A minibinder for the 7-methyl-GTP pyrophosphatase of Pseudomonas aeruginosa

The target was 7-methyl-GTP pyrophosphatase from Pseudomonas aeruginosa.

Target sequence: MPDLILASSSPYRRELLTRLRLPFESASPDIDESHRAGESAEELVRRLSASKAEALAGRYPQHLVIGSDQVAVLDGNILGKPHTPERAIQQLRDASGKSVTFLTGLALLNSASRRIQVACVPFTVHFRHLDESRIRRYVEAERPLDCAGSFKAEGLGVSLFRSTEGEDATSLVGLPLIRLVDMLLEEGVEIP

Starting binder sequence: SKMTDKEIKEFAMEQFHEFPRDMYLEEGFNKEEMKKDFKVFEKEAGKEDPRFEKVFKEYEKKL

Here is the predicted structure of the unmutated complex.
């Protein structure tokens, strides 16, 4: 089995990948993550996922390299990580009573063969109506400042949802494990 | 925090590269406004782990 590299420093993606019980190392790709004019949200996450994996191909020439990227889409607008409490509060105000679709790009690069597999995995969250005090209490309690859409799905964030919709809830957290297993099987990795 | 110093530095680097995209996706960004927002971000990250504030102060010089 080729060694696995996670092209991400995200603690959420690392934690998710441990569920597959395969040894791996993490390395942070250094790429330009800017949105390009006219690029759709799906095109963006597919491109950046592939670029992150490809950025490490030279350092890891006999490896399977996993790249991923995620944005949230609300009312046709791409939302990134809020980074500050005020922006997190605003993202949740905007999402209140609405549906937010998370698009998670996933790439698996075989650096030896140069084969790359790329996917975009959607997952939709249907928010409850959220009043101002609830939003502020949530942001203070969980501080979801490094999470697109300003909530942590595997934590208190479930209290904000009316329901969810999608094939793979791990994609919402940050790494679509079901699709990643498909890609690994295609590369001949046995899982389980 | 259970992160090593190496993990802190690598996560900080990724956050720094994502910051303009996350904050200013739809409009041309204003460098002065971004610098002000980054200072707020530094302090908030420092509340999670003081090593983040130190590392992000270094990155602030590159804005």
């Amino acid at each position: 089995m080729p060694d696995l590299i996670l092209a991400s420093s995200s603690p959420y993606r690392r934690e998710l990948l441990t569920r597959l019980r395969l040894p791996f190392e993490s390395a942070s790709p250094d790429i330009d993550e800017s949105h390009r004019a006219g690029e759709s949200a799906e095109e963006l996450v597919r491109r950046l996922s592939a670029s992150k994996a490809e950025a490490l191909a030279g350092r890891y020439p006999q490896h399977l390299v996993i790249g991923s990227d995620q944005v949230a889409v609300l009312d046709g607008n791409i939302l990134g990580k809020p980074h500050t409490p005020e922006r997190a509060i605003q993202q949740l105000r905007d999402a209140s009573g609405k549906s937010v679709t998370f698009l998670t790009g996933l790439a698996l690069l075989n650096s030896a063969s140069r084969r790359i597999q790329v996917a975009c995995v959607p997952f939709t969250v249907h928010f409850r109506h959220l009043d101002e005090s609830r939003i502020r209490r949530y942001v203070e309690a969980e501080r979801p400042l490094d999470c697109a859409g300003s909530f942590k799905a595997e934590g208190l964030g479930v209290s904000l949802f009316r329901s969810t919709e999608g094939e793979d809830a791990t994609s919402l957290v940050g790494l679509p494990l079901i699709r990643l297993v498909d890609m690994l099987l295609e590369e001949g990795v046995e899982i389980p | 925090s259970k992160m090593t110093d190496k993990e802190i530095k690598e996560f900080a680097m990724e956050q720094f590269h994502e910051f303009p995209r996350d904050m200013y996706l739809e409009e041309g960004f204003n460098k002065e406004e971004m610098k002000k927002d980054f200072k707020v971000f530094e302090k908030e990250a420092g509340k999670e782990d003081p090593r983040f504030e130190k590392v992000f102060k270094e990155y602030e010089k590159k804005l």

Every structure and binding effect below was computed; none was measured.

1. The first round tested R21L on the starting design. R21, in the binder's first helix, formed salt bridges with the target's E33 and D69 and packed against its L48. The mutation was predicted to bind far worse, and the starting design remained the incumbent. The model no longer settled on a reliable placement for the binder. Leucine carries no charge, so it probably left the two target acids without a partner.

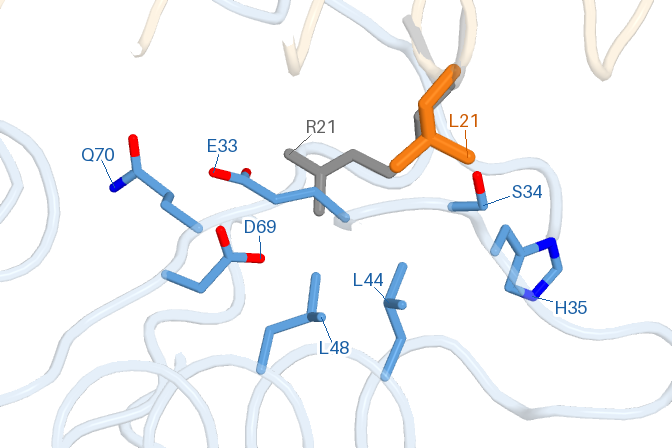
R21L, with the old side chain in gray, the new one in orange and the target's residues, including E33, L48 and D69, in blue. The close-ups each come from a single predicted structure, whose polar contacts are dashed; some don't hold up in repeat predictions, and the text doesn't count them.

2. Next came F11W, also in helix 1. F11 lay against the target's S9, S10 and P11, and its backbone hydrogen-bonded to S9. The mutation was predicted to strengthen binding, and W11 entered the incumbent. W11 kept the three packing contacts and added the target's D146, while its backbone bond to S9 disappeared. Binder E14 also lost side-chain hydrogen bonds to S9 and S28. The larger aromatic surface of tryptophan may have outweighed those losses.

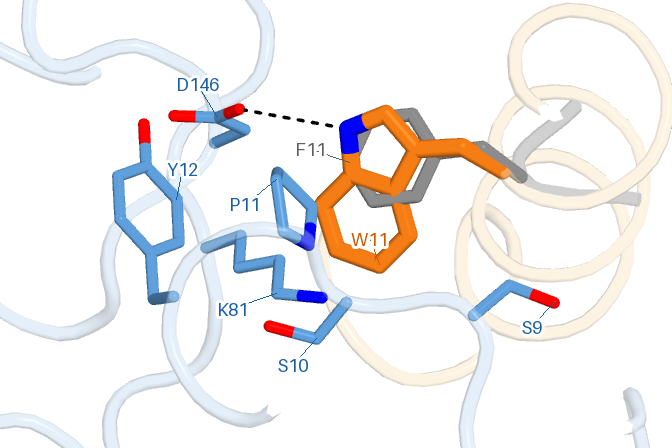
F11W beside the target's S9, S10, P11 and D146.

3. This round combined E7V, R21Y and L25V, all in helix 1. E7 only grazed the target's R14, R21 held its salt bridges to E33 and D69, and L25 packed on I78. The trio came out far behind in the prediction, so the incumbent stood. No dependable pose emerged, and hence no new contacts can be described. Losing the positive charge at 21 is a likely contributor, as tyrosine cannot replace those salt bridges, but the round did not separate the three mutations.

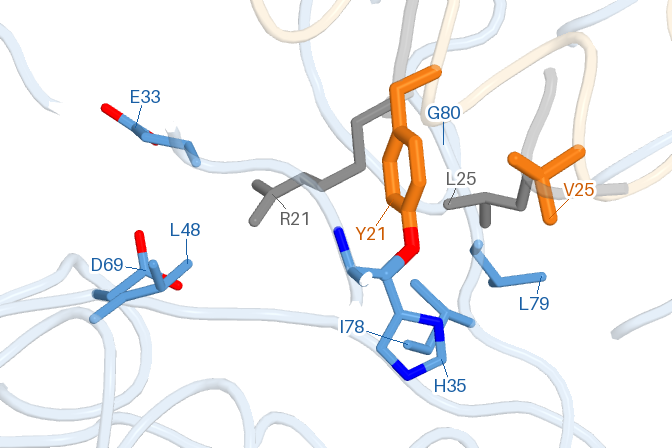
R21Y and L25V, with the target's E33, D69 and I78 among the residues drawn.

4. L25I was then tried alone. L25 sat against the target's I78. The prediction put the variant level with the incumbent, which was kept. I25 still packed on I78 and also met the target's H35; elsewhere, binder E7 gained contact with R14, and M23 lost a backbone hydrogen bond to R87. Leucine and isoleucine are similarly sized and equally greasy, which probably explains the small effect.

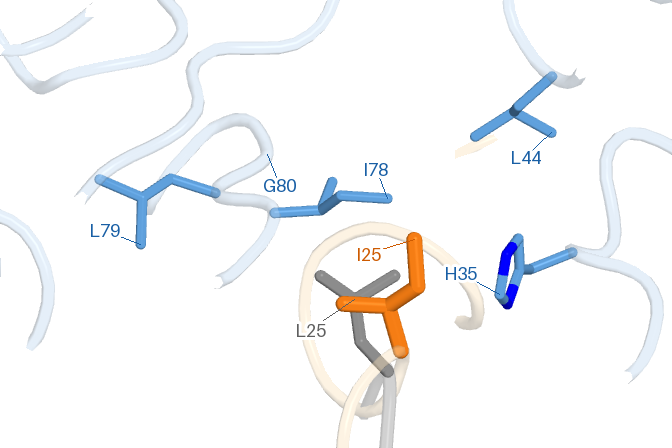
L25I near the target's H35 and I78.

5. E48N moved to the binder's second helix, where E48 formed a salt bridge with the target's R143. The variant was predicted to bind far worse and was dropped. The model gave no trustworthy pose. Asparagine is uncharged, so it could not have formed a salt bridge here, a probable reason for the drop.

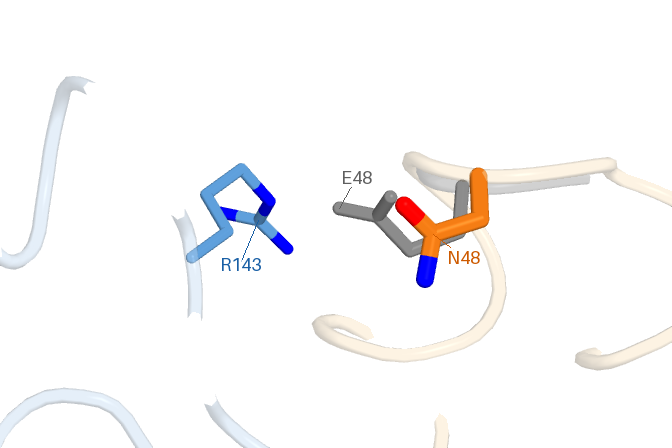
E48N, laid onto the pose of the design it was made from, beside the target's R143.

6. M23K returned to helix 1. M23 packed on the target's H83 and R87, and its backbone hydrogen-bonded to R87. The mutation was predicted to weaken binding, and the incumbent held. K23 ended up near R87, and the whole binder shifted: M3 and E7 gained contacts with the target's P11 and R14, while R21 lost its salt bridge to E33. Placing one positive charge near another was probably unfavorable.

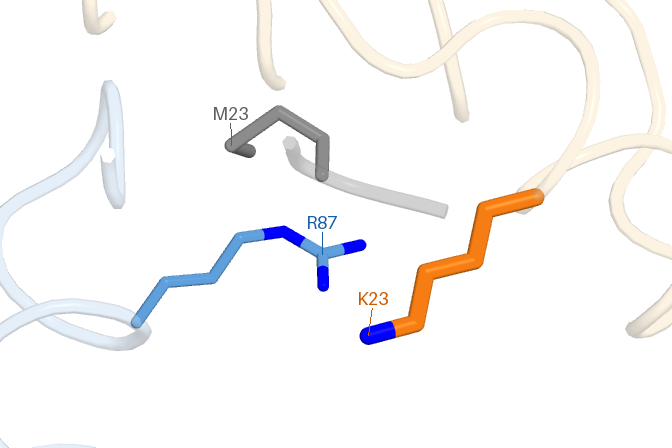
M23K near the target's R87, with the old binder laid onto the new pose.

7. Two helix 1 mutations came together here, E10D and E27Y. E10 packed on the target's S28 and made a backbone hydrogen bond to S9; E27 had no lasting contact. The pair scored above the incumbent in the prediction, and both were carried forward. D10 merely brushed S9 and S28, while Y27 packed on the target's R87. Neighboring E26 gained packing and a hydrogen bond with Q91, but H17, D22 and M23 each lost a hydrogen bond to the target. These contacts do not show which mutation mattered.

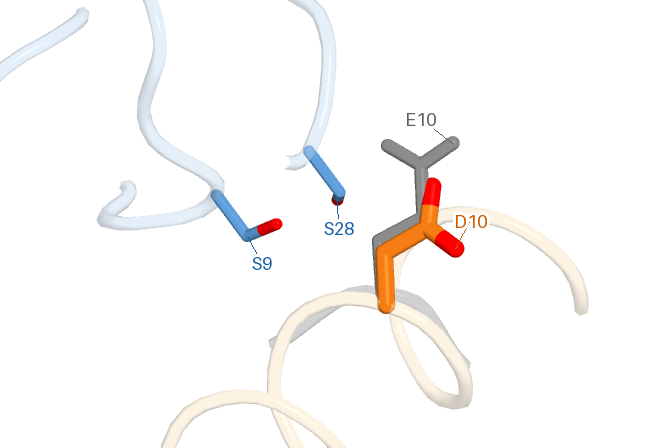
E10D beside the target's S9 and S28.

8. Q15L, E18Q and F41M were tested as a set. In helix 1, Q15 had only slight contact with the target's H83 and D146, while E18 bridged to K81 but lay close to the acids E33 and D69. In helix 2, F41 packed on H83. The set was predicted to bind better and became the incumbent. L15 now packed on K81 and D146, Q18 hydrogen-bonded to E33 and K81, and M41 stayed on H83. W11 also gained a hydrogen bond to D146. Removing a negative charge near two target acids plausibly helped, though the credit belongs to the set.

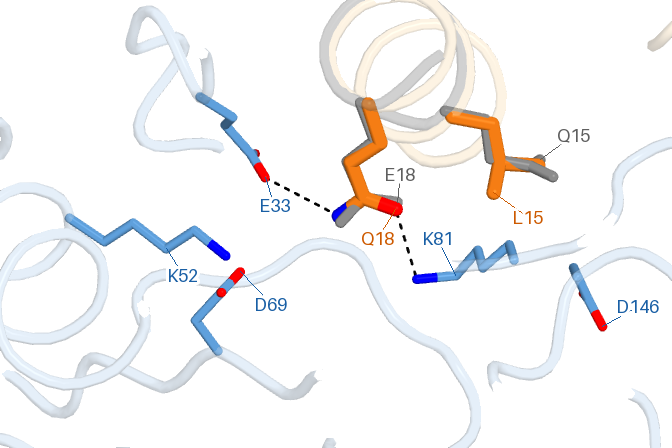
Q15L and E18Q, with the target's E33, D69, K81 and D146 among the residues drawn.

9. F19H and M41Q altered two side chains, one on each helix, that both packed on the target's H83. Together they were predicted to weaken binding, and neither was kept. H19 and Q41 still touched H83, and Q41 hydrogen-bonded to it. F29 gained contact with R87, but E44 lost its packing on L145. Both replacements are more polar, which may have weakened greasy packing around H83; the round cannot say which cost more.

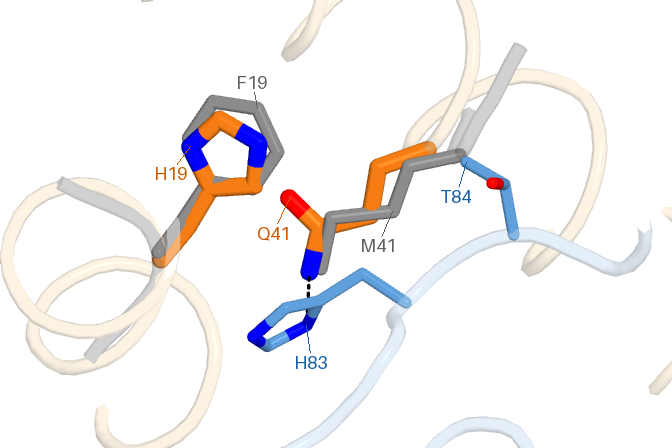
F19H and M41Q near the target's H83 and T84.

10. F16Y concerned a helix 1 residue with no steady target contact. The variant matched the incumbent in the prediction, and F16 stayed. Y16 touched nothing on the target either, so the added hydroxyl had no evident partner there.

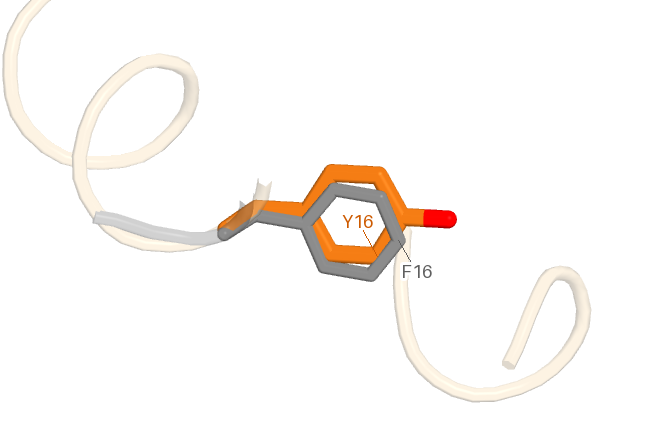
F16Y, with no target residue close enough to be drawn.

11. E7D, H17I and Y24K made up the next helix 1 set. E7 packed on the target's R14, H17 hydrogen-bonded to D30, and Y24 had no steady contact. The prediction showed no real difference, and the incumbent was retained. D7 formed a salt bridge with R14, I17 packed on D30 and E33, and K24 remained without contact. The new salt bridge may have offset the hydrogen bond that isoleucine could not make.

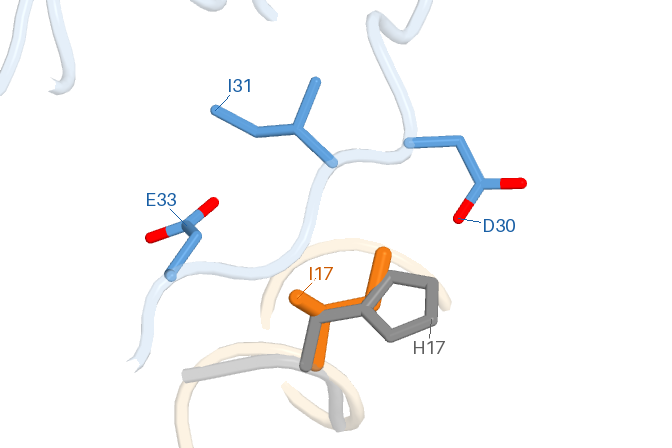
H17I beside the target's D30, I31 and E33.

12. This round paired D10E with L15F. D10 barely met the target's S9 and S28, and L15 packed on K81 and D146. The pair was predicted to bind far worse, leaving the incumbent in place. E10 regained a backbone hydrogen bond to S9, and F15 packed on H83, but W11 lost its packing on S9 and S10 and its hydrogen bond to D146. Both new side chains were larger, and crowding may have displaced W11.

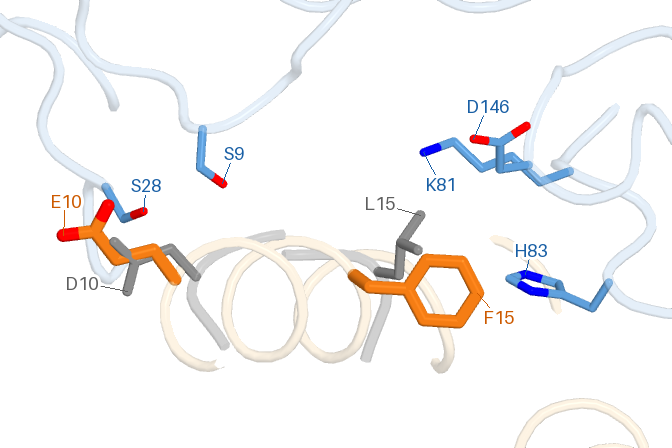
D10E and L15F, with the target's S9, S28, H83 and D146 among the residues drawn.

13. Y27F in helix 1 was joined by E48R in helix 2. Y27 packed on the target's R87, and E48 had its salt bridge with R143. The double variant scored about even with the incumbent in the prediction and was not adopted. F27 still packed on R87, while R48 formed a salt bridge with the target's D146; K47 lost its packing on R143. Exchanging one salt bridge for another probably kept the balance.

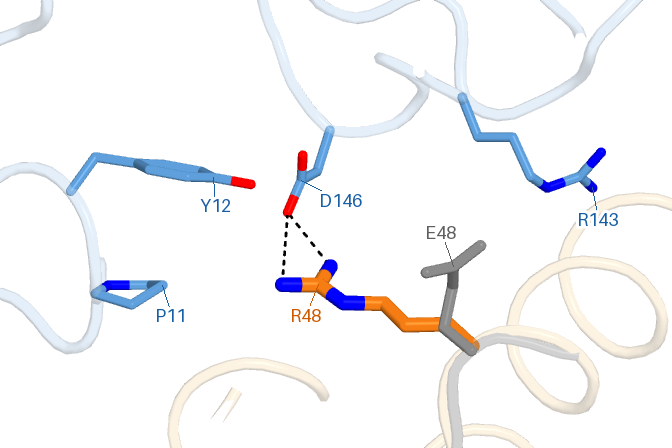
E48R, with the target's R143 and D146 among the residues drawn.

14. M3T, in the loop before helix 1, was combined with E14D. M3 had little contact with the target's R14. E14 packed on S9 and hydrogen-bonded to both its side chain and its backbone, despite lying near the acid E33. The pair was predicted to bind far worse and was rejected. No reliable pose resulted. Aspartate keeps the charge but is shorter, so it may not have reached S9, though M3T could have contributed.

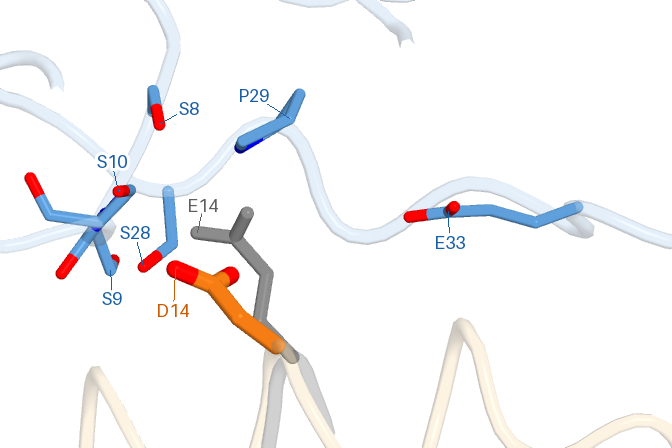
E14D, laid onto the pose of the design it was made from, near the target's S9, S28 and E33.

15. Y27E replaced the tyrosine that packed on the target's R87. It came out level with the incumbent in the prediction, and Y27 was kept. E27 made no steady contact. The ring's packing on R87 therefore seems to have added little to the prediction in this design.

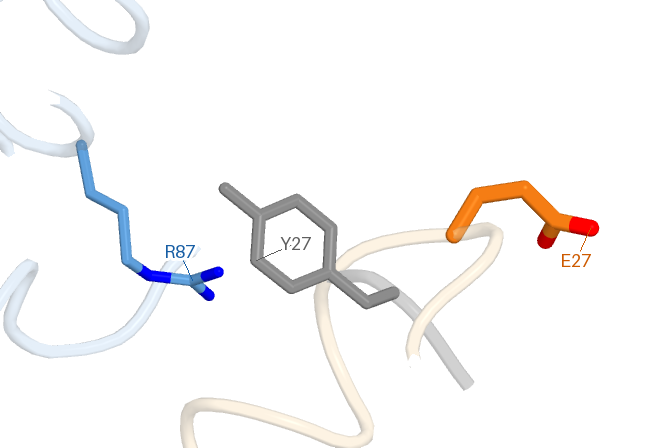
Y27E beside the target's R87.

16. P20V, M23F and L25I were introduced together in helix 1. P20 had no steady target contact, M23 packed on the target's R87, and L25 packed on H35 and I78. The set was predicted to strengthen binding, and all three joined the incumbent. V20 still touched nothing, while F23 and I25 kept the contacts of their predecessors. H17 gained packing on E33, but W11 lost its hydrogen bond to D146 and L15 its contact with K81. An aromatic ring suits a neighboring arginine, so F23 may have helped, but the set was not taken apart.

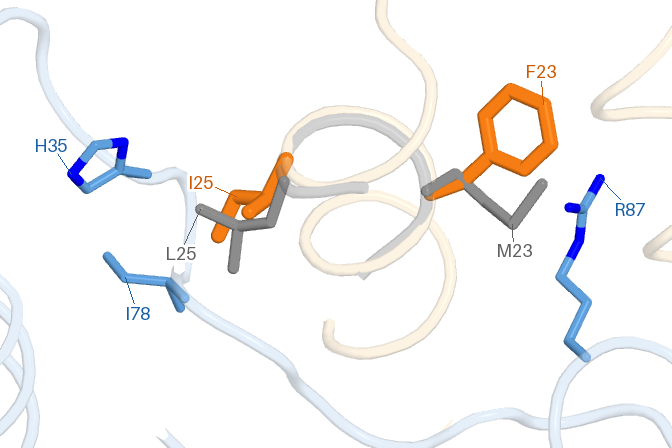
M23F and L25I near the target's H35, I78 and R87.

The design from round 16 was the best overall, and it was predicted to bind far better than the starting design.

Final binder sequence: SKMTDKEIKDWAMELFHQFVRDFYIEYGFNKEEMKKDFKVMEKEAGKEDPRFEKVFKEYEKKL

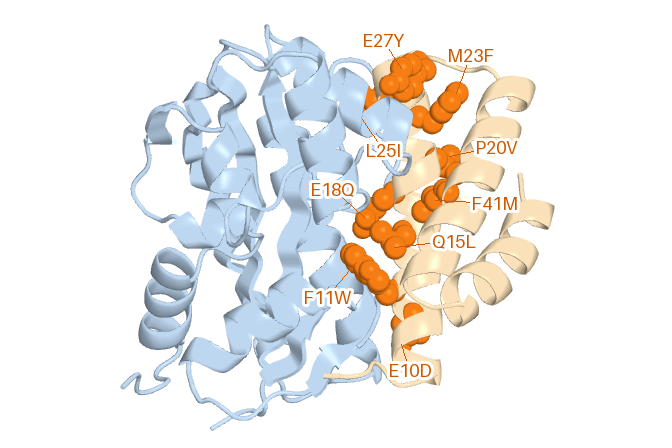
The whole final complex, with the target pale blue, the binder pale orange and the side chains that differ from the start shown as orange spheres.

What the predictions favor is a two-helix binder that matches the target's charges and keeps greasy or aromatic side chains between them. Position 21 needs a positive side chain for the target's E33 and D69: leucine alone failed badly, as did a set containing tyrosine. Position 48 needs a charge. Glutamate can pair with R143 and arginine with D146, whereas neutral asparagine fared far worse. Position 14 favors glutamate at S9 and S28, although its shorter relative was tested only alongside M3T.

Tryptophan is favored at 11, against S9, S10, P11 and D146. Around H83, phenylalanine at 19 and methionine at 41 look safer than a more polar pair. Near R87, position 23 should avoid lysine; phenylalanine is promising there but unproven alone. Position 25 accepts leucine or isoleucine facing I78. Glutamine at 18, near E33 and K81, and leucine at 15 came with a predicted gain, but only as part of a set, and enlarging 10 and 15 together was costly.

Position 27 tolerated tyrosine or glutamate, and position 16 tolerated phenylalanine or tyrosine, so neither seems a strong lever. Above all, the predictions warn against leaving E33 and D69 unpaired, adding positive charge beside R87, and crowding the side chains around W11.